User: How does a nanobody grip a mostly helical surface where oily and aromatic side chains sit among glutamines and charges? The target is a YlbF family regulator from Methanomicrobiales.

Target sequence: MENQSTSQNDLKSLVKAFAHAILECEEYRTFMQCNEDLERNQEAKNLLIQYQRKQTELQWSGYDATTLDELKDLQMRVKNDETLTKFFSSQEALVDLLKRSNDRISEKIGQTFAQNRQGGCC

Starting nanobody: QVQLVESGGGLVQPGGRLRLSCAASGFTSSIKSMQWYRQSPGTERELVAAIDLRSGSTDYGDSVKGRFTISRDNAKTTVYLEMNSLKPEDTATYYCSAFSSYFIYWGRGTQVTVSS

Structure prediction before any mutation:
Amino acid sequence: MENQSTSQNDLKSLVKAFAHAILECEEYRTFMQCNEDLERNQEAKNLLIQYQRKQTELQWSGYDATTLDELKDLQMRVKNDETLTKFFSSQEALVDLLKRSNDRISEKIGQTFAQNRQGGCC
Amino acid sequence: QVQLVESGGGLVQPGGRLRLSCAASGFTSSIKSMQWYRQSPGTERELVAAIDLRSGSTDYGDSVKGRFTISRDNAKTTVYLEMNSLKPEDTATYYCSAFSSYFIYWGRGTQVTVSS
Repeated sequence: MENQSTSQNDLKSLVKAFAHAILECEEYRTFMQCNEDLERNQEAKNLLIQYQRKQTELQWSGYDATTLDELKDLQMRVKNDETLTKFFSSQEALVDLLKRSNDRISEKIGQTFAQNRQGGCC
Repeated sequence: QVQLVESGGGLVQPGGRLRLSCAASGFTSSIKSMQWYRQSPGTERELVAAIDLRSGSTDYGDSVKGRFTISRDNAKTTVYLEMNSLKPEDTATYYCSAFSSYFIYWGRGTQVTVSS
């Protein structure tokens, strides 16, 4: 029951409270809805898989121009797909929220464990 | 999303050197790698250099190996292209690009002209 053990338990409580706050944020709810919409859209999922495979191919091909042009064509289709664009926007919003919150938690960990502060969300 | 802004282009004599910079802003945590491409009128865009932002691993086009060096800053939001021993055939518009899982982002380009 030393200071280090107490600080670790306080950190676990802060992480749990942070996780619960994230679940209540509009960013999370929007992401979950967009993710469900993507899961129901096989054409959009297939397009995304094609894009990811082509991106990997470009890297392995030494970044050749033909493969780059094909990737650009696929990117145009991805950008025009409403399900994918809504999903990416929602993911970006959620990841940005998590990054800002994580930076604040990392700052507090760097100072000491003697002080507990709730992470920012909602 | 991500915005890329190139700088550092200009006119230089053969044998000279330049340093290009590409600053990324916006959702930069999504970026996995960054590249420099170049294009002259009437030609296809070609790879100059690439860098993996996490590992620092680099790749170069054959025509620039040993003369150009790509690097990144500590924050991994800016990449540089050190261009040495410049030749007239290096004259082109240089474009910065960034790869995320689902997008390629492009800058507007910066002109490099190597001429006597």

Expert: It has to cover the greasy patches while leaving polar groups a partner. All structures and binding outcomes here come from computation, not measurement. Numbering runs sequentially along each chain, not by an antibody scheme.

At the start, the binder's CDR3 loop lies against target helices, hydrogen bonding through its backbone to Tyr51, Gln55 and Gln75. Binder Gln35, Tyr37, Leu47 and Ala50 surround the target's loop residue Tyr63. Each variant mutates the baseline, the best binder so far.

User: Suppose someone swaps in Ala50→Tyr in CDR2, with Ser100→Gln and Ile104→Leu in CDR3. Is that an upgrade?

Expert: No, a predicted downgrade. Tyr50 still meets target Tyr63, but the binder shifts, and positions 100 and 104 lose their backbone hydrogen bonds to target Gln55 and Tyr51, respectively. Added bulk may displace the loop, though no single mutation can be blamed.

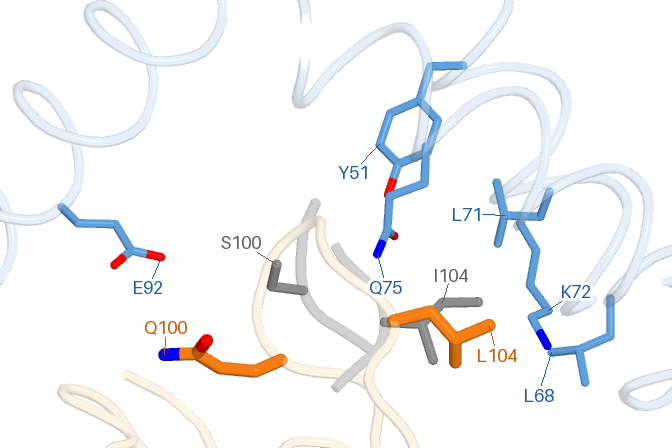
Ile104→Leu and Ser100→Gln near target Tyr51, Leu71 and Gln75, with old side chains gray, new ones orange and target residues blue. In every panel, a dashed line is a polar contact in that particular model; the discussion ignores those that don't recur across predictions.

User: Do Ser100→Thr, Tyr102→Ile and Phe103→Ile leave binding better or worse?

Expert: Far worse, by prediction, with no reliable placement of the binder. The original rings both touch target Phe88, and smaller, branched isoleucines may be unable to replace them together.

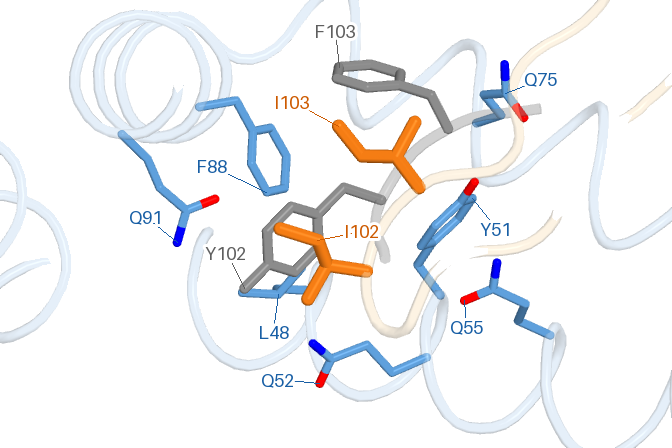
Tyr102→Ile and Phe103→Ile near target Tyr51, Gln75 and Phe88.

User: What's the likely effect of Ser101→Tyr, Tyr102→Phe and Ile104→Glu, all in CDR3?

Expert: Likely a large loss in binding, and the complex becomes too uncertain to read. Ile104 normally rests against target Leu71, so burying a charge there is one plausible cost.

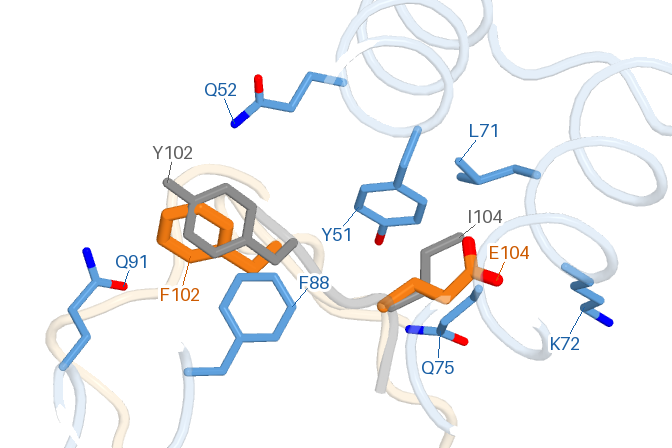
Tyr102→Phe and Ile104→Glu near target Tyr51, Leu71 and Phe88.

User: Is a variant with Ser29→Asp in CDR1, Ser100→Thr and Tyr102→Phe a stronger binder?

Expert: No, it is predicted to be equivalent, so the baseline stays. Asp29 forms a salt bridge with target Lys99, Thr100 keeps the backbone bond to target Gln55, and Phe102 still covers target Leu48 and Phe88. The last two mutations seem tolerable, which points suspicion at their companions in the earlier variants.

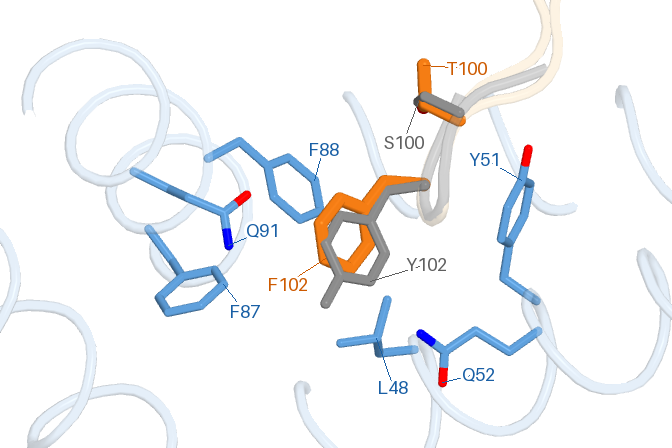
Tyr102→Phe and Ser100→Thr near target Leu48, Tyr51 and Phe88.

User: How does binding shift, if at all, with Phe27→Arg in CDR1?

Expert: It shifts downward in the prediction, and the binder's position becomes uncertain. Phe27 lies against target Glu92 and Val95. Arginine could pair with the glutamate, but is probably a poorer cover for the valine.

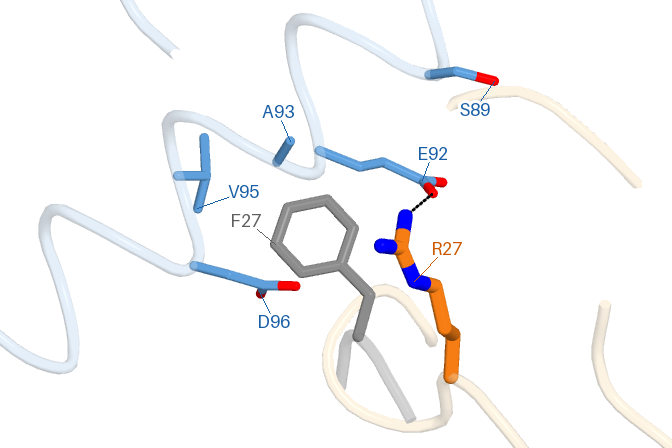
Phe27→Arg near target Glu92, Val95 and Asp96.

User: With Asp59→Val in CDR2, does the binder hold on any differently?

Expert: Yes, it is predicted to hold on better, and this becomes the baseline. Asp59 only grazes target Tyr63 and Val59 makes no consistent contact, so contacts don't explain the gain. Removing a charge near that ring may help.

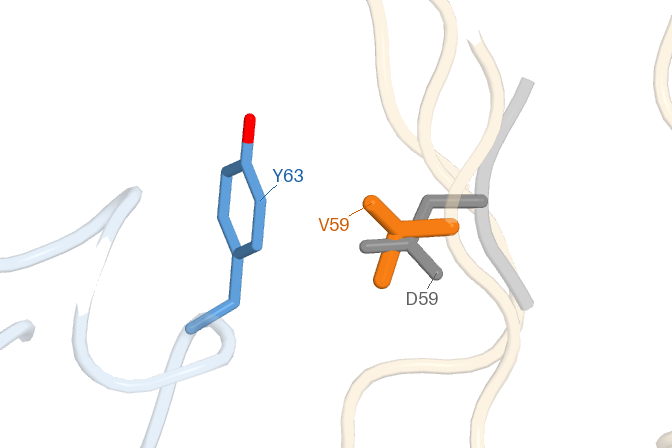
Asp59→Val near target Tyr63.

User: Would Phe103→Met be an upgrade?

Expert: Yes, a predicted upgrade, and it is carried forward. Met103 keeps the backbone bond to target Tyr51 and the contacts with Gln75 and Lys79, but gives up Phe88. Binder Ser101 gains a backbone bond to target Gln52, while binder Tyr102 leaves target Leu48. A flexible side chain perhaps lets the loop settle differently.

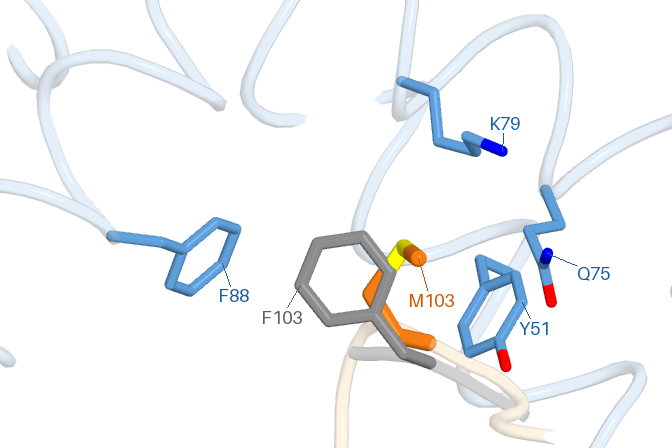
Phe103→Met near target Tyr51, Gln75, Lys79 and Phe88.

User: Is binding better or worse with Phe99→Asp, Ser101→Arg and Ile104→Glu in CDR3?

Expert: Far worse in the model, which finds no dependable arrangement. Phe99 and Ile104 normally cover target Leu58, Tyr63 and Leu71. Carboxylates are costly to strip of water and probably suit that surface badly, although Arg101 may contribute too.

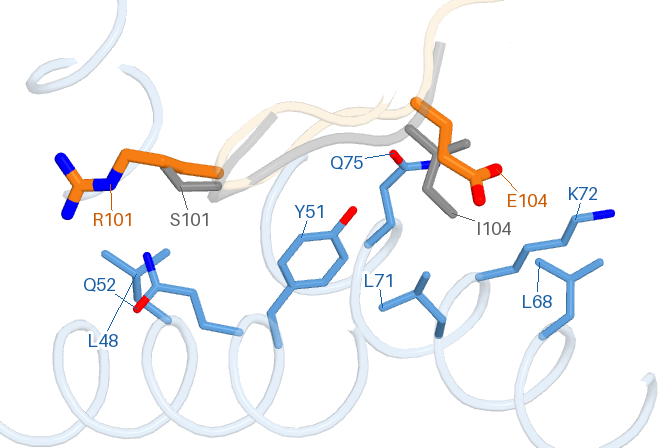
Ile104→Glu and Ser101→Arg near target Tyr51, Gln52 and Leu71.

User: What should I expect from Phe27→Arg, Ser100→Leu and Tyr102→Trp?

Expert: Likely a loss in binding. Arg27 forms a salt bridge with target Glu92 but lets go of Val95. Leu100 keeps its backbone bond and Trp102 reaches target Val78 as well as Phe88, while binder Ser101 loses its bond to target Gln52. The new contacts evidently don't make up for the losses.

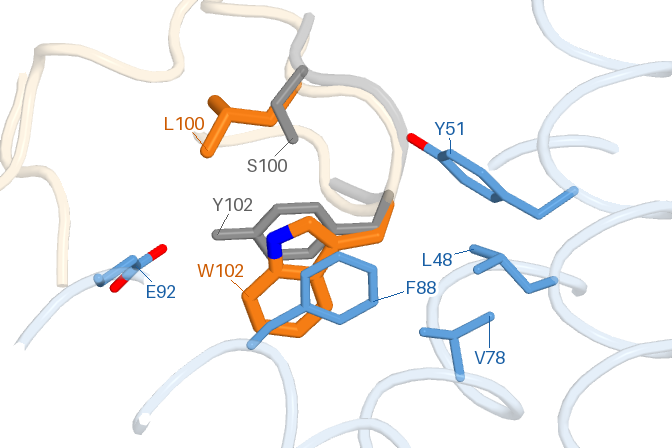
Tyr102→Trp and Ser100→Leu near target Tyr51, Val78 and Phe88.

User: Does Phe27→Thr make a stronger binder?

Expert: No, a weaker one, by prediction. Thr27 touches target Glu92 but not Val95, and binder Glu44 ends up near the like-charged target Asp69. As with arginine, losing nonpolar cover for the valine is a plausible cause.

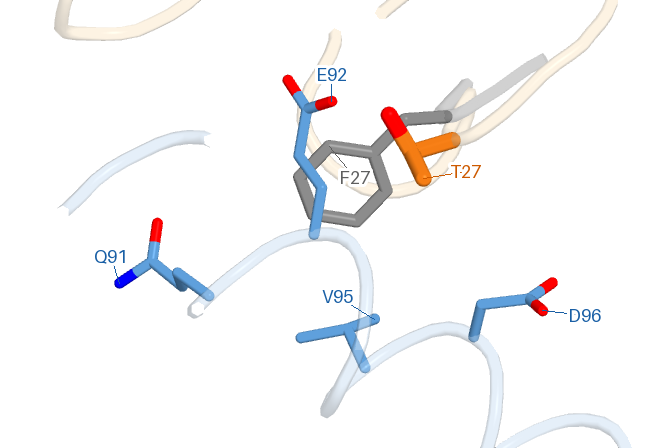
Phe27→Thr near target Glu92 and Val95.

User: Which way, if any, does binding move with Phe27→Gln, Val59→Ile and Phe99→Leu?

Expert: Downward, as modelled. Ile59 reaches target Tyr63, but Gln27 misses target Val95, and Leu99 only brushes target Gln55, Leu58 and Tyr63, where phenylalanine sits snugly. The result fits the pattern at binder position 27, without isolating it.

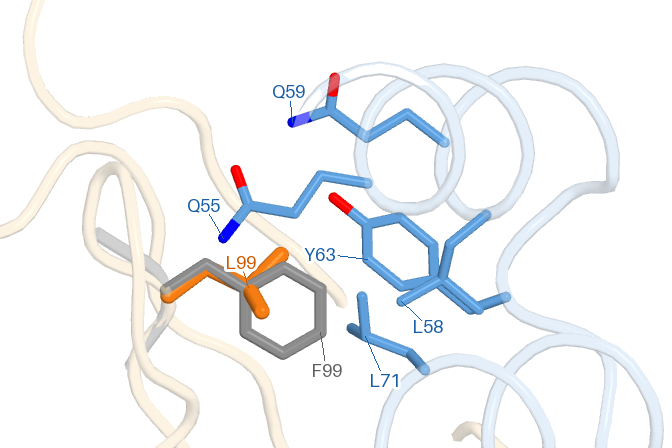
Phe99→Leu near target Gln55, Leu58 and Tyr63.

User: Does Tyr102→Ile alone change the binder's hold?

Expert: Yes, it is predicted to lose hold. Ile102 still touches target Phe88, but the backbone bond from binder Ser101 to target Gln52 disappears. Since phenylalanine seems tolerated here, a flat ring may support the loop better than a branched chain.

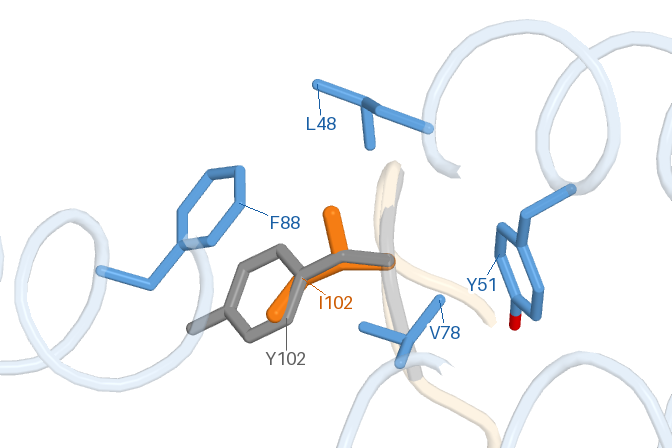
Tyr102→Ile near target Tyr51 and Phe88.

User: Suppose Ile104→Ala goes in. Is that an upgrade?

Expert: No, more of a wash in the prediction, and the baseline stays. Ala104 loses the contact with target Leu71, and binder Phe99 slips off target Tyr63, but the backbone bonds to target Tyr51 and Gln75 survive. The backbone may matter more here than side-chain size.

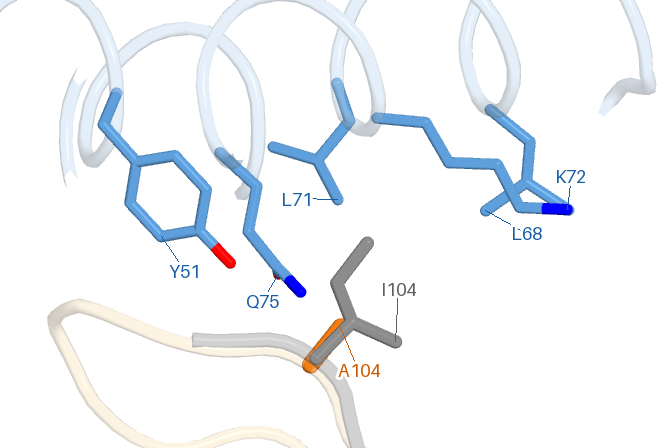
Ile104→Ala near target Tyr51, Leu71 and Gln75.

User: Does Ser101→Glu leave binding better or worse?

Expert: Neither; predicted binding looks about equal, so serine stays. Glu101 hydrogen bonds to target Gln52, replacing the backbone bond to that same residue. This polar spot apparently accepts a charge without rewarding it.

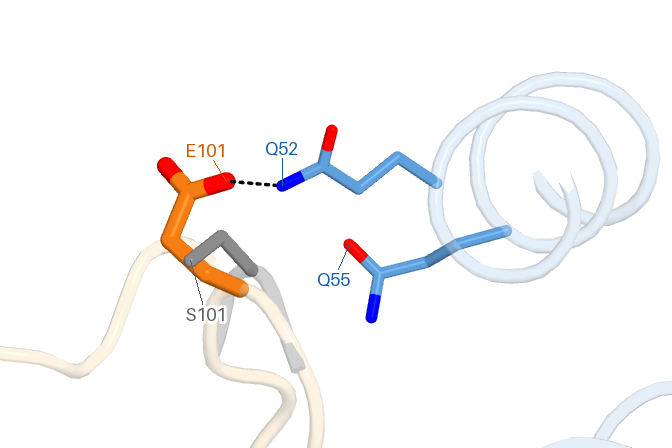
Ser101→Glu near target Gln52 and Gln55.

User: What's the likely effect of Phe27→Gln and Gln35→Ala in CDR1, plus Phe99→Pro?

Expert: Likely a large loss. Gln27 drops target Val95, Ala35 drops target Tyr63, and Pro99 keeps target Gln55 but leaves Leu58 and Tyr63. New hydrogen bonds from binder Ser100 and Tyr102 apparently cannot offset uncovering so much nonpolar surface.

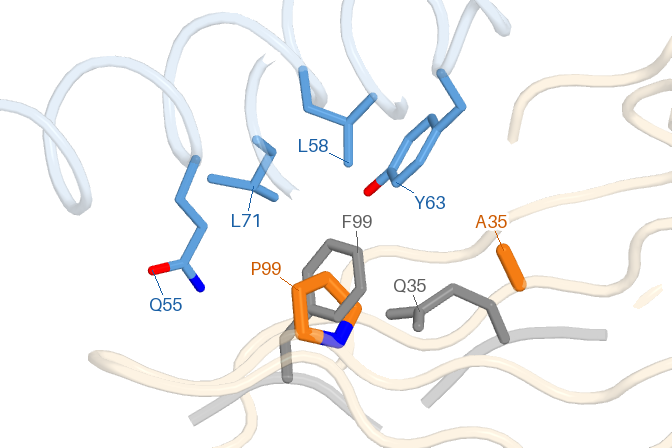
Phe99→Pro and Gln35→Ala near target Gln55, Leu58 and Tyr63.

User: Is a variant with Leu53→Ala in CDR2, Phe99→Leu and Met103→Tyr stronger?

Expert: Yes, it is predicted to be stronger, and all three mutations enter the baseline. Tyr103 loses the backbone bond to target Tyr51 but spans Gln75, Lys79 and Phe88. Leu99 sits against target Gln55 and Gln59, and position 53 has no stable contact either way.

Binder Ser33 and Tyr37 gain hydrogen bonds to target Tyr63, although binder Phe27 leaves target Val95. The gain may reflect this overall reseating, and no mutation can claim it alone.

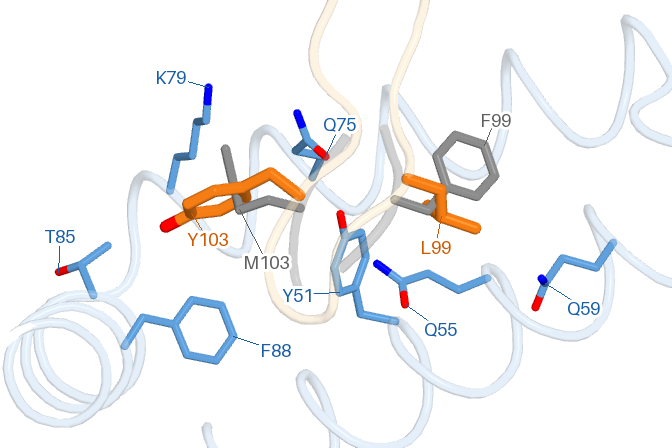
Met103→Tyr and Phe99→Leu near target Gln55, Gln59, Lys79 and Phe88.

User: How does binding shift with Ile31→Thr in CDR1, Ala53→Leu and Tyr103→Phe?

Expert: It is predicted to shift downward. Positions 31 and 53 stay clear of the target, and Phe103 keeps tyrosine's contacts while adding target Val78. Contacts don't explain the drop; the missing hydroxyl or altered loop shapes could be responsible.

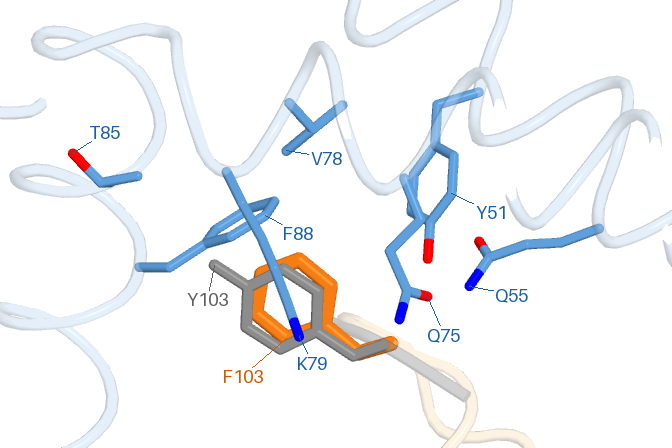
Tyr103→Phe near target Gln75, Val78, Lys79 and Phe88.

User: With Thr28→Tyr in CDR1, does the binder hold on any differently?

Expert: Not really; the modelled hold is the same, so threonine stays. Tyr28 trades a backbone bond to target Lys99 for contact with Phe88, Gln91, Glu92 and Val95. Hydrogen bonds elsewhere both form and break, and the changes seem to cancel.

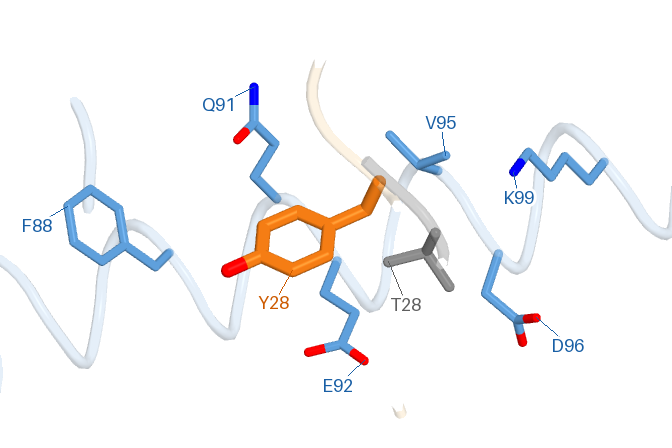
Thr28→Tyr near target Phe88, Glu92, Val95 and Lys99.

User: Which design comes out best overall?

Expert: The one carrying Leu53→Ala, Asp59→Val, Phe99→Leu and Phe103→Tyr. It is predicted to bind far better than the start, with a confidently modelled interface.

Final sequence: QVQLVESGGGLVQPGGRLRLSCAASGFTSSIKSMQWYRQSPGTERELVAAIDARSGSTVYGDSVKGRFTISRDNAKTTVYLEMNSLKPEDTATYYCSALSSYYIYWGRGTQVTVSS

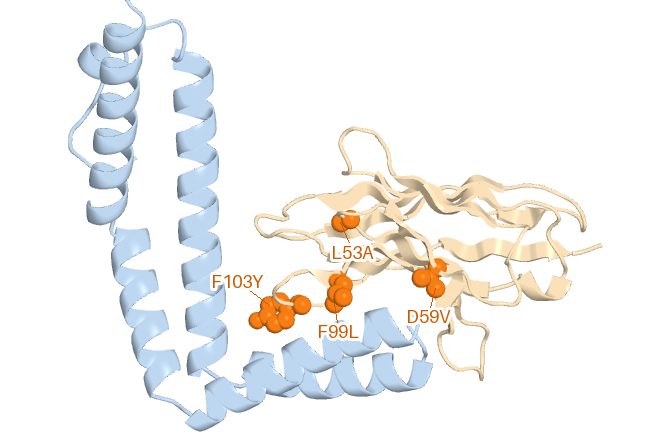
The whole final complex, with the target pale blue, the binder pale orange and side chains that differ from the start as orange spheres.

User: So what does this target want from a binder?

Expert: The predictions favor a CDR3 whose backbone hydrogen bonds to target Tyr51, Gln55 and Gln75. Binder position 102 suits tyrosine or phenylalanine against target Phe88. At 103, methionine improves on phenylalanine, and tyrosine features in the best design, alongside target Gln75 and Lys79. Position 99 suits a sizeable nonpolar side chain beside target Gln55, while 104 can shrink to alanine and 101 accepts serine or glutamate.

Outside CDR3, they favor surrounding target Tyr63 with binder Ser33, Gln35, Tyr37, Leu47 and Ala50, with valine rather than aspartate at 59. Phenylalanine is preferred at binder position 27, though its contact with target Val95 is absent from the final model.

They disfavor polar replacements at 27 and isoleucine at 102. Acids at 99 or 104 and proline at 99 also look risky, though they appear only alongside other mutations. An added salt bridge or extra contact is not in itself a sign of better predicted binding.